A nanobody against a lactose/cellobiose-specific IIB protein

The target is the phosphotransferase system lactose/cellobiose-specific IIB protein from an Erysipelotrichaceae bacterium.

Target sequence: MNILLICAAGMTTSILVNNMRKFADPSDKISAYPLVFLSEHIQDCDVILVGPQTSHMFKVIEDEAKALGKGVAMMDPTALAKVDGAVMYQQAKDLYESLPKL

Starting nanobody, numbered sequentially along the chain: QVQLVESGGGLVQPGGSLRLSCAASRSILGVDYVGWYRQAPGKERESVASHERGAGTYYADSVKGRFTISRDNAKNTVYLQMNSLKPEDTAVYYCTTFRLRGLSASWGQGTQVTVSS

Modelled complex:
Amino acid sequence: MNILLICAAGMTTSILVNNMRKFADPSDKISAYPLVFLSEHIQDCDVILVGPQTSHMFKVIEDEAKALGKGVAMMDPTALAKVDGAVMYQQAKDLYESLPKL
Amino acid sequence: QVQLVESGGGLVQPGGSLRLSCAASRSILGVDYVGWYRQAPGKERESVASHERGAGTYYADSVKGRFTISRDNAKNTVYLQMNSLKPEDTAVYYCTTFRLRGLSASWGQGTQVTVSS
């Protein structure tokens, strides 16, 4: 599965992404971008995890992403605070497995 | 879509100032995000300054206190005031706007800023 993290501009997420990759399947892709890059990456992802500093836009992100068949959730606040890649990856996986199957 | 044209770049000595302008072809009143990015040779494009509806203004740590983003909605123009310029500020500077509804991002072609003695 392809996981997209949407974070505030200037938020450093490289440690979290690297920690998530430790638990990811080799075929998984995990990337993090500021909101302005959503349009360039949304088609290539399966699920989107939205950071707390972008929460004011969450409903609009959710509306746009669901129209394209993408899963969307706010990042687990405990996993984010602890930089817990295992819990964050599992959140993305649970979201992905909850998507309608054809 | 919205066309963006940057201007005001150039060659300047360390400690100097430049004001970048980003002229938009349409009203920027309804955009959710306006920002400046820069890319130095061999480096990834990085956020320099931005304003996001509801979240306010962001500056990269490397430019805080030296750069100021602003906008004039009547002129459909975004500005970047750059003071106390350093050689490490040398890059191509890109203006961007983003409208979340419709997932509409626009980028300018860039303007070169070179800070050299």

All structures and binding outcomes here are predictions from modeled complexes, not measurements.

The first trial is D32V+R101N, and the predicted verdict is destabilizing for binding. In the starting binder, D32 in CDR1 rests against the target's M57, and R101 in CDR3 lies against the target's V60. The variant has no reliable placement on the target, so there are no new contacts to compare. Both swaps remove a charge, and either could be responsible. The starting design remains the running best.

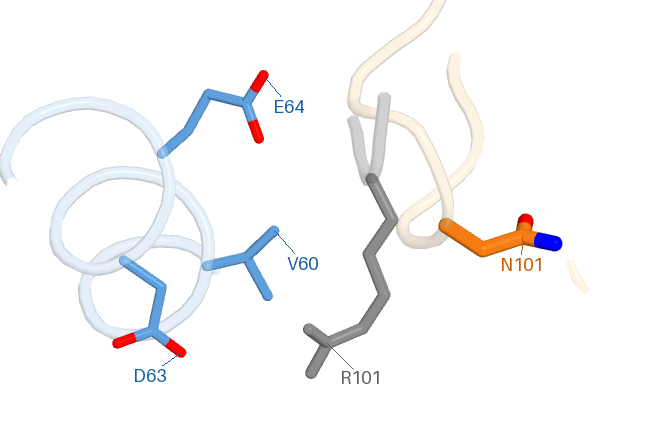
R101N near the target's V60, D63 and E64, with the old side chain gray, the new one orange and target residues blue. These views use one predicted model apiece and draw its polar contacts as dashes; some don't hold up in repeat predictions, and the text doesn't count them.

Next, S50T+F98M makes the binder hold the target no differently in the prediction. Its CDR2 position 50 only grazes the target's A9, as serine or as threonine. In CDR3, methionine covers the target's L35 and V36 just as phenylalanine does, which suggests this greasy patch has no particular need for an aromatic ring. Neither swap is kept.

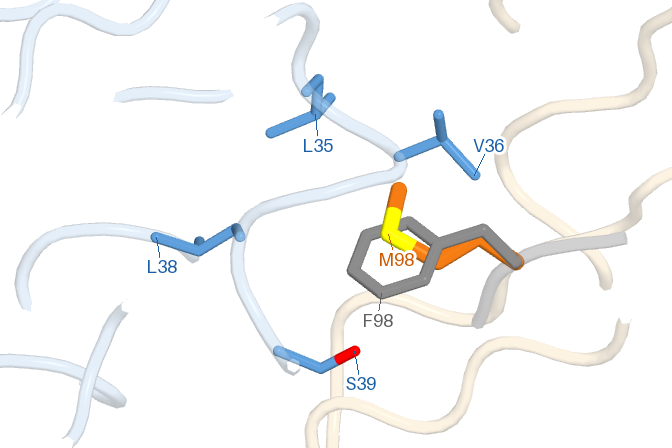
F98M beside the target's L35, V36, L38 and S39.

It seems that E52H+L103Y+A105S, modeled in the running best, is unfavorable to binding. The binder gives up E52 in CDR2, which hydrogen-bonds to the target's H56, and L103 in CDR3, which nestles among the target's L38, S39, I42 and E64. Its A105 only brushes the target's V36 and S39. Tyrosine may be too bulky for the leucine's site, but the variant does not dock convincingly enough to tell, and it is dropped.

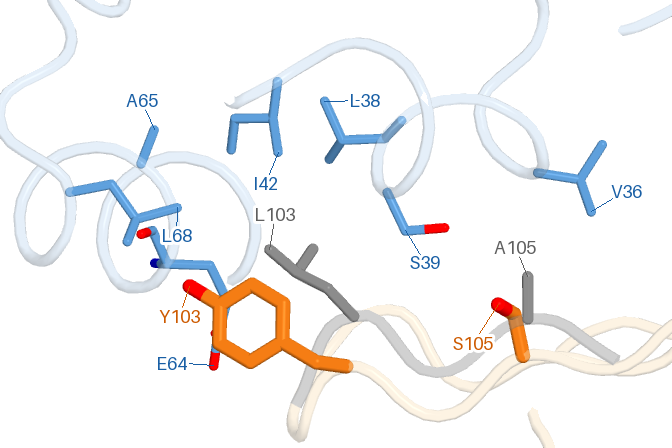
L103Y and A105S laid onto the earlier design's pose, with the target's V36, L38, S39, I42 and E64.

Relative to the running best, G54T+Y58N+R101L is predicted to bind worse. In the binder's CDR2, G54 sits at the edge of the target's H56, and Y58 lies over the target's A9 and G10. The variant enlarges the first, shrinks the second and removes the charge from R101. With no dependable model of the complex, the loss cannot be divided among them, and none is retained.

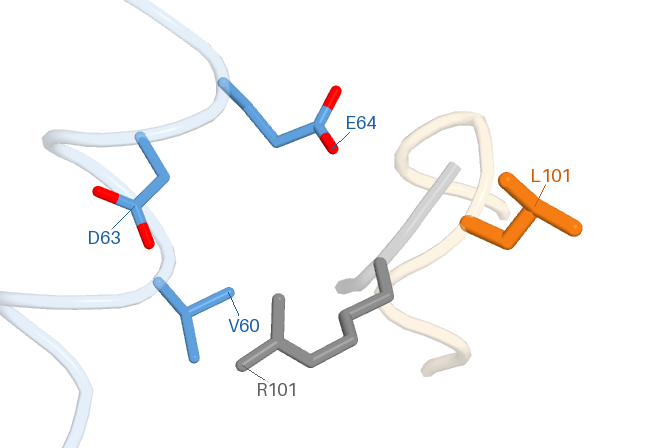
R101L with the target's V60, D63 and E64.

For S50G+L100V+L103P, the computed verdict is destabilizing. Binder S50 is marginal to the interface, but L100 sits against the target's M57, V60 and I61, and L103 occupies the site by the target's L38 and I42. Valine has less reach than leucine, and proline constrains the backbone, so CDR3 plausibly fits less well. No trustworthy pose emerges to confirm this, and the leucines stay.

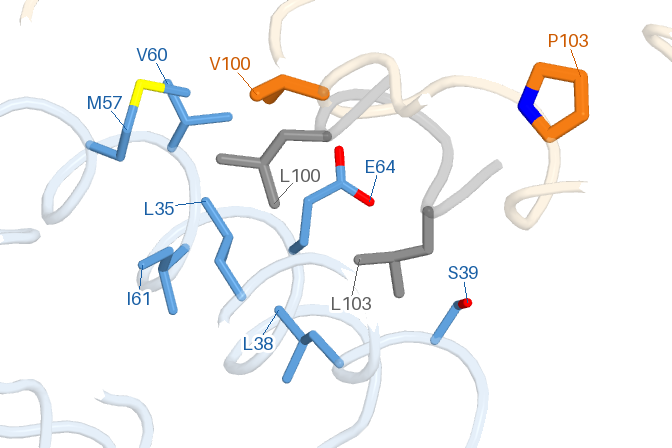
L100V and L103P laid onto the earlier design's pose, with the target's L35, L38, S39, M57, V60, I61 and E64.

F98L+R99F makes the nanobody bind better in the model. Leucine at 98 touches the same target residues as phenylalanine, L35 and V36, while binder position 99 has no persistent contact before or after. The contacts therefore do not explain the gain. Leucine may fit more snugly, or F99 may influence the shape of CDR3, but the two are not tested apart. Both go forward in the new running best.

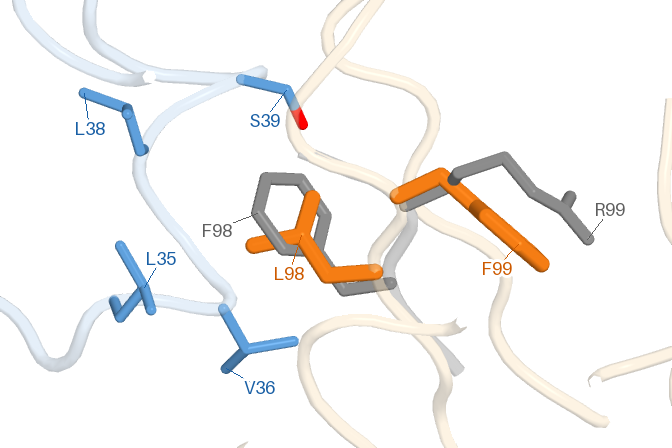
F98L and R99F near the target's L35, V36, L38 and S39.

Placed in this running best, Y58M+L98N appears strongly unfavorable to predicted binding, and the model cannot settle on a complex. The binder loses the ring that lies over the target's A9 and G10, and puts a polar amide where leucine meets the target's L35 and V36. Burying an amide without hydrogen-bond partners is costly, which makes L98N a reasonable suspect, though not a proven one. The pair is discarded.

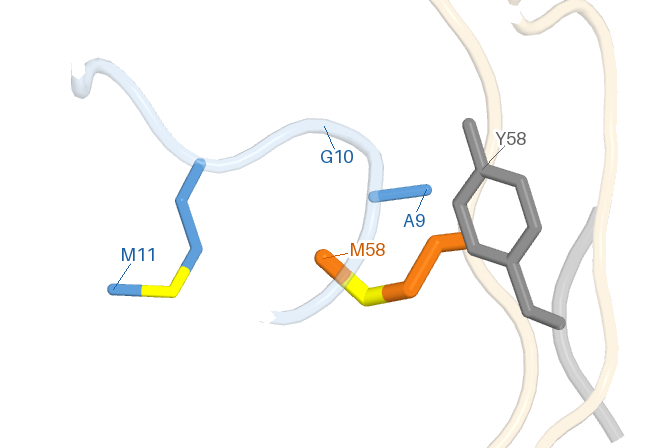
Y58M beside the target's A9, G10 and M11.

Compared with the running best, E52T+A55G probably binds the same, according to the prediction. Binder E52 by now only skims the target around H56, whereas threonine hydrogen-bonds to H56 and leans on the target's M57. Binder position 55 stays peripheral, and Y58 loses its contact with the target's A9. The gains and losses may simply cancel, and the running best is unchanged.

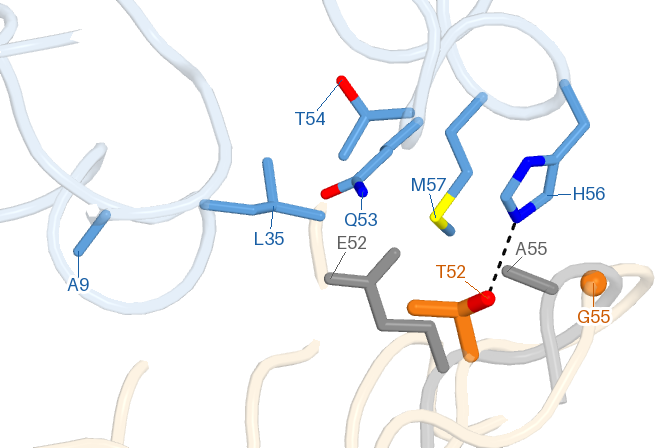
E52T and A55G among the target's A9, L35, Q53, T54, H56 and M57.

With L98E+G102A, the predicted verdict is severely destabilizing, and no credible docking is found. The first swap brings a carboxylate to the target's nonpolar L35 and V36. The second adds a methyl group in CDR3 where the glycine backbone hydrogen-bonds to the target's E64. As with asparagine, I suspect that a polar group at 98 is a poor match, although losing glycine's flexibility could also matter. Neither is adopted.

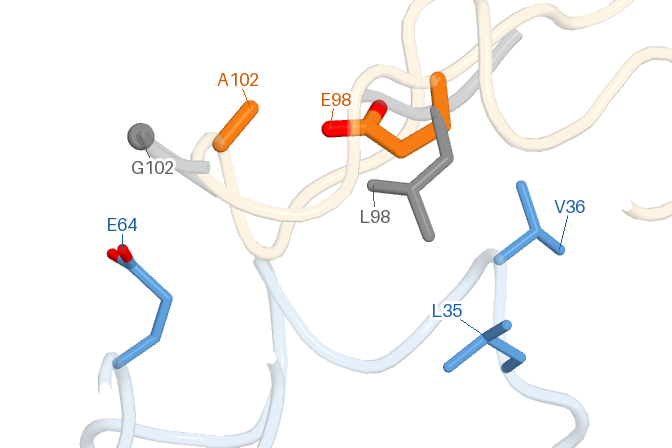
L98E and G102A laid onto the earlier design's pose, with the target's L35, V36 and E64.

G54A+Y58H+G102D makes the binder's computed binding far worse. It replaces binder glycines next to the target's H56 and E64, and offers a smaller, more polar ring to the target's A9 and G10. Aspartate at 102 might be repelled by E64, or the loops might need their glycines to turn. The variant's position is too uncertain to decide, and it is set aside.

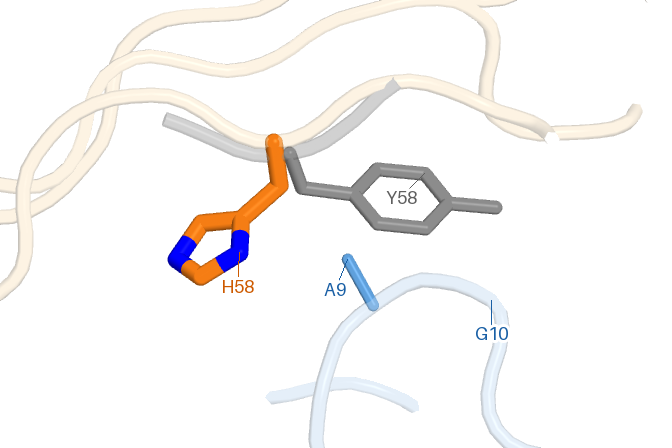
Y58H laid onto the earlier design's pose, with the target's A9 and G10.

In the model, Y58N+R101K seems inconsequential for binding. Asparagine gives up the tyrosine's contact with the target's A9 and G10, while lysine, like arginine in this design, lightly touches the target's V60 and E64. Binder E52 also regains its hydrogen bond to the target's H56. So Y58 is dispensable in this setting, which hints that the other swaps caused the loss when Y58N came with G54T and R101L. The running best stands.

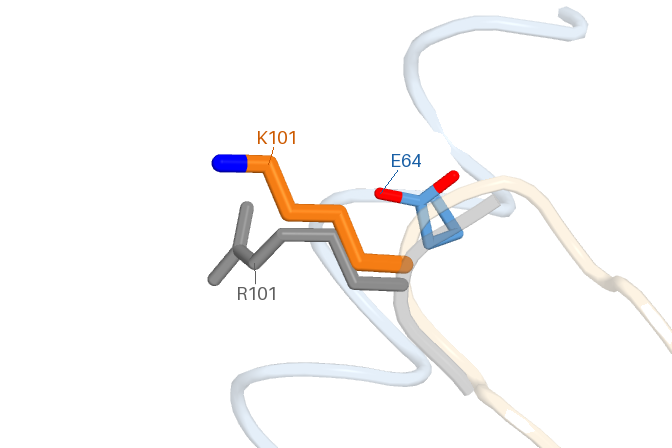
R101K next to the target's E64.

Against the running best, D32L+Y58E is expected to bind far worse. Leucine might look a natural partner for the target's M57, which binder D32 touches, yet the variant finds no stable placement. The aspartate may have a role in shaping CDR1, or glutamate may be unwelcome over the target's A9 and G10. Both swaps are left behind.

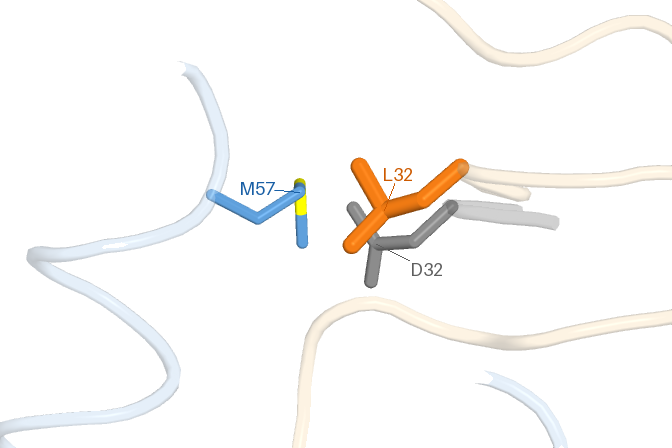
D32L beside the target's M57.

For L29A+A105H, the modeled verdict is stabilizing. Position 29 in CDR1 makes no lasting contact either way. At 105, alanine only brushes the target's V36 and S39, whereas histidine lies against the target's V36, F37 and E40 and hydrogen-bonds to both the V36 backbone and E40. A ring with polar nitrogens suits this mixed surface and is the likelier source of the gain, though it is not tested alone.

The interface also shifts. The backbone of binder G54 gains a hydrogen bond to the target's H56, while G102 loses its bond to the target's E64, and binder T96 and W107 come away from the target's V36. Both swaps join the running best.

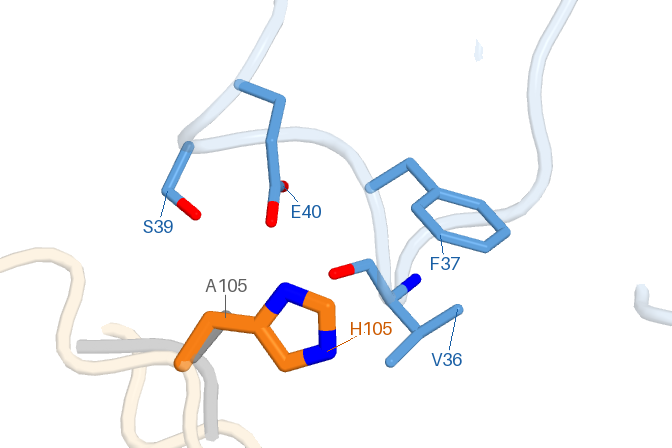
A105H with the target's V36, F37, S39 and E40.

R53F+R101H makes the nanobody bind much worse in the prediction. In the running best, R101 lies along the target's V60 and forms salt bridges with its D63 and E64. Histidine, shorter and mostly uncharged, keeps only a hydrogen bond to E64. In CDR2, binder position 53 trades contact with the target's M57 for a backbone hydrogen bond to its H56. The lost charge pairing is a plausible cause, and both arginines stay.

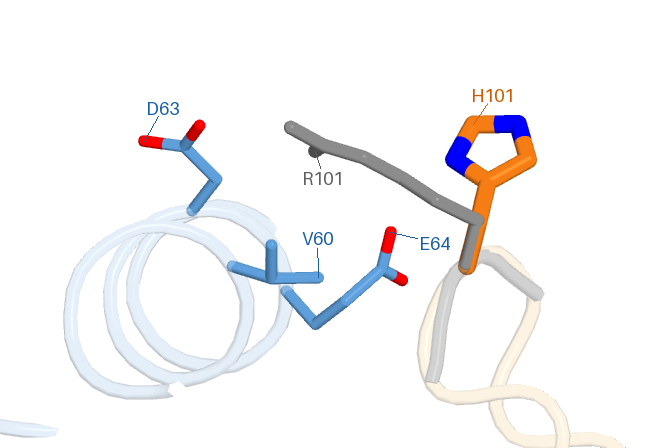
R101H facing the target's V60, D63 and E64.

It seems that G54I+A55Q+R101Y, modeled in the running best, is highly unfavorable to binding. Isoleucine replaces the glycine's backbone hydrogen bond with contacts to the target's H56 and M57, and glutamine reaches the target's Q53. Binder L100 picks up the target's L35, and G102 recovers its bond to E64. Tyrosine at 101, however, only skirts the target's V60 and E64. The added contacts apparently cannot make up for the lost salt bridges or the loss of G54, and the variant is dropped.

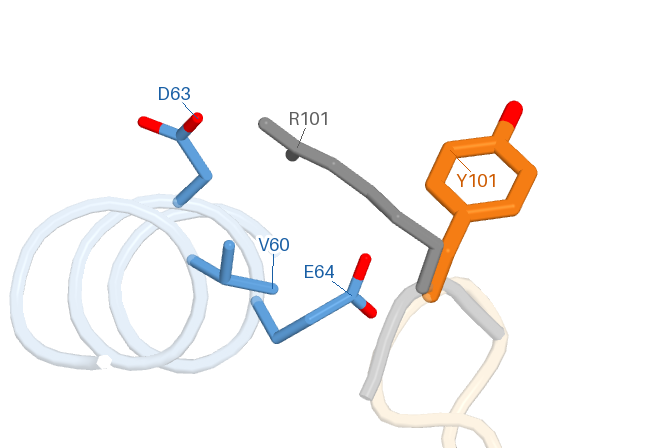
R101Y near the target's V60, D63 and E64.

Relative to the running best, A55L+G56P+T57P is predicted to bind better. In the binder's CDR2, alanine at 55 hardly reaches the target's Q53 and H56, while leucine settles against H56, although binder G54 loses its backbone hydrogen bond there. Positions 56 and 57 of the binder have no steady contact before or after, so the prolines may help by stiffening the loop. The credit cannot be split, and all three are carried forward.

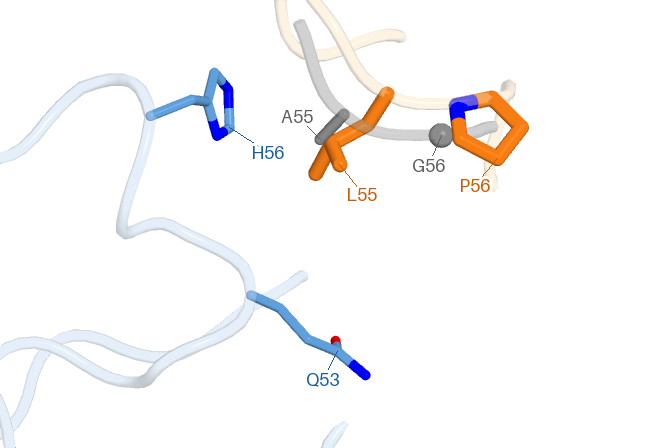
A55L and G56P near the target's Q53 and H56.

With G54L+L103Y+H105V, the computed verdict is strongly destabilizing. The binder loses its glycine beside the target's H56, the leucine fitted against the target's L38, I42 and E64, and the histidine bonded to the target's V36 and E40. Valine's side chain cannot make those hydrogen bonds, and tyrosine may again crowd the site at 103. Without a reliable pose these remain guesses, and nothing is kept.

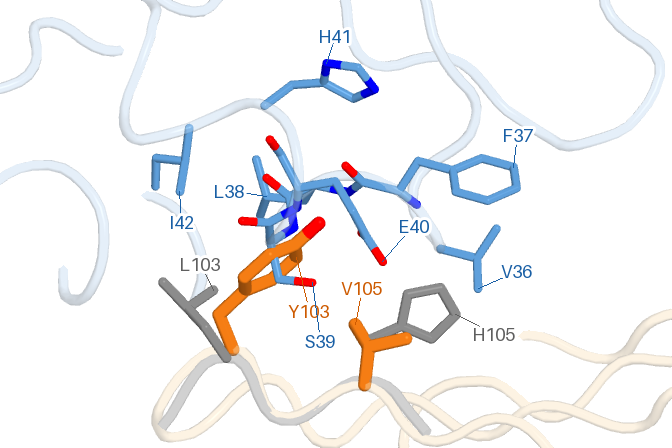
L103Y and H105V laid onto the earlier design's pose, with the target's V36, F37, L38, S39, E40 and I42.

Y33F+R101I+H105M makes the binder's predicted binding far worse. In CDR1, phenylalanine preserves the tyrosine's contact with the target's V36. Isoleucine at 101 loses the salt bridge to the target's D63 and only grazes its V60 and E64. Methionine at 105 still touches the target's V36 and E40, but loses F37 and the hydrogen bonds. Binder G102 bonds to E64 again, which apparently does not offset the missing polar interactions. The running best is retained.

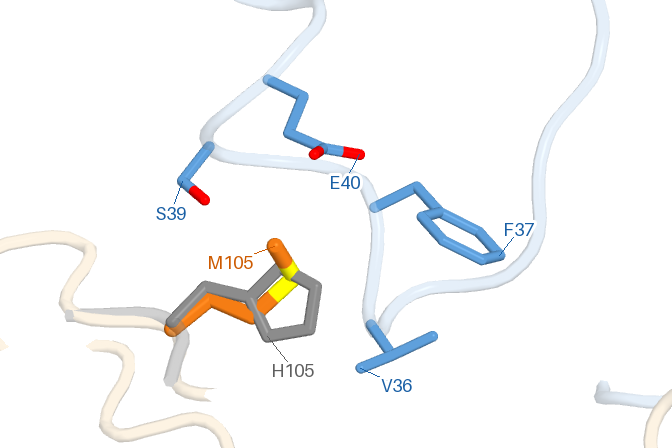
H105M beside the target's V36, F37, S39 and E40.

The best design overall carries L29A+A55L+G56P+T57P+F98L+R99F+A105H. It is predicted to bind far better than the start, with moderate confidence in the modeled interface.

Final sequence: QVQLVESGGGLVQPGGSLRLSCAASRSIAGVDYVGWYRQAPGKERESVASHERGLPPYYADSVKGRFTISRDNAKNTVYLQMNSLKPEDTAVYYCTTLFLRGLSHSWGQGTQVTVSS

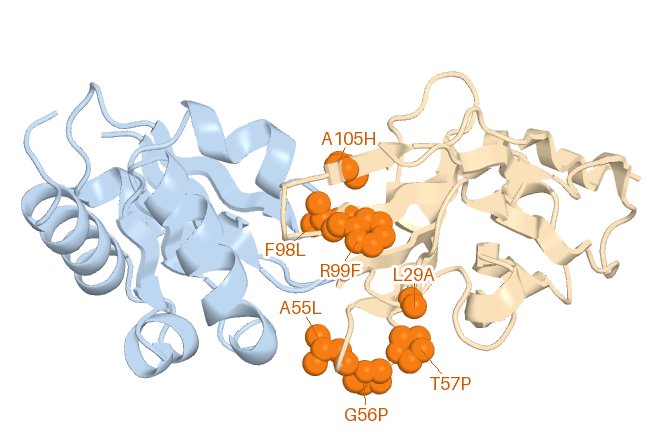
The whole final complex, with the target pale blue, the binder pale orange and side chains that differ from the start as orange spheres.

For this target, the predictions favor a CDR3 that combines nonpolar packing with well-placed polar groups. Binder position 98 needs a hydrophobic side chain against the target's L35 and V36, with leucine in the best design. L100 covers the target's M57, V60 and I61, and L103 fits by its L38, I42 and E64. Position 101 appears to want a long, positive side chain toward the target's D63 and E64, and histidine at 105 suits the target's V36 backbone, F37 and E40.

Around that core, binder Y33 meets the target's V36, framework Y37 and W107 meet its F37, and D32 meets its M57. In CDR2, the R53 backbone and L55 engage the target's H56, with prolines following at binder positions 56 and 57. Binder positions 50, 52 and 58 each tolerate at least one alternative.

The predictions argue against polar residues at 98, uncharged ones at 101, purely nonpolar replacements for H105, and changes to D32, G54, G102 or the leucines at 100 and 103. Every trial combines swaps, so these are tendencies, best supported where different variants agree.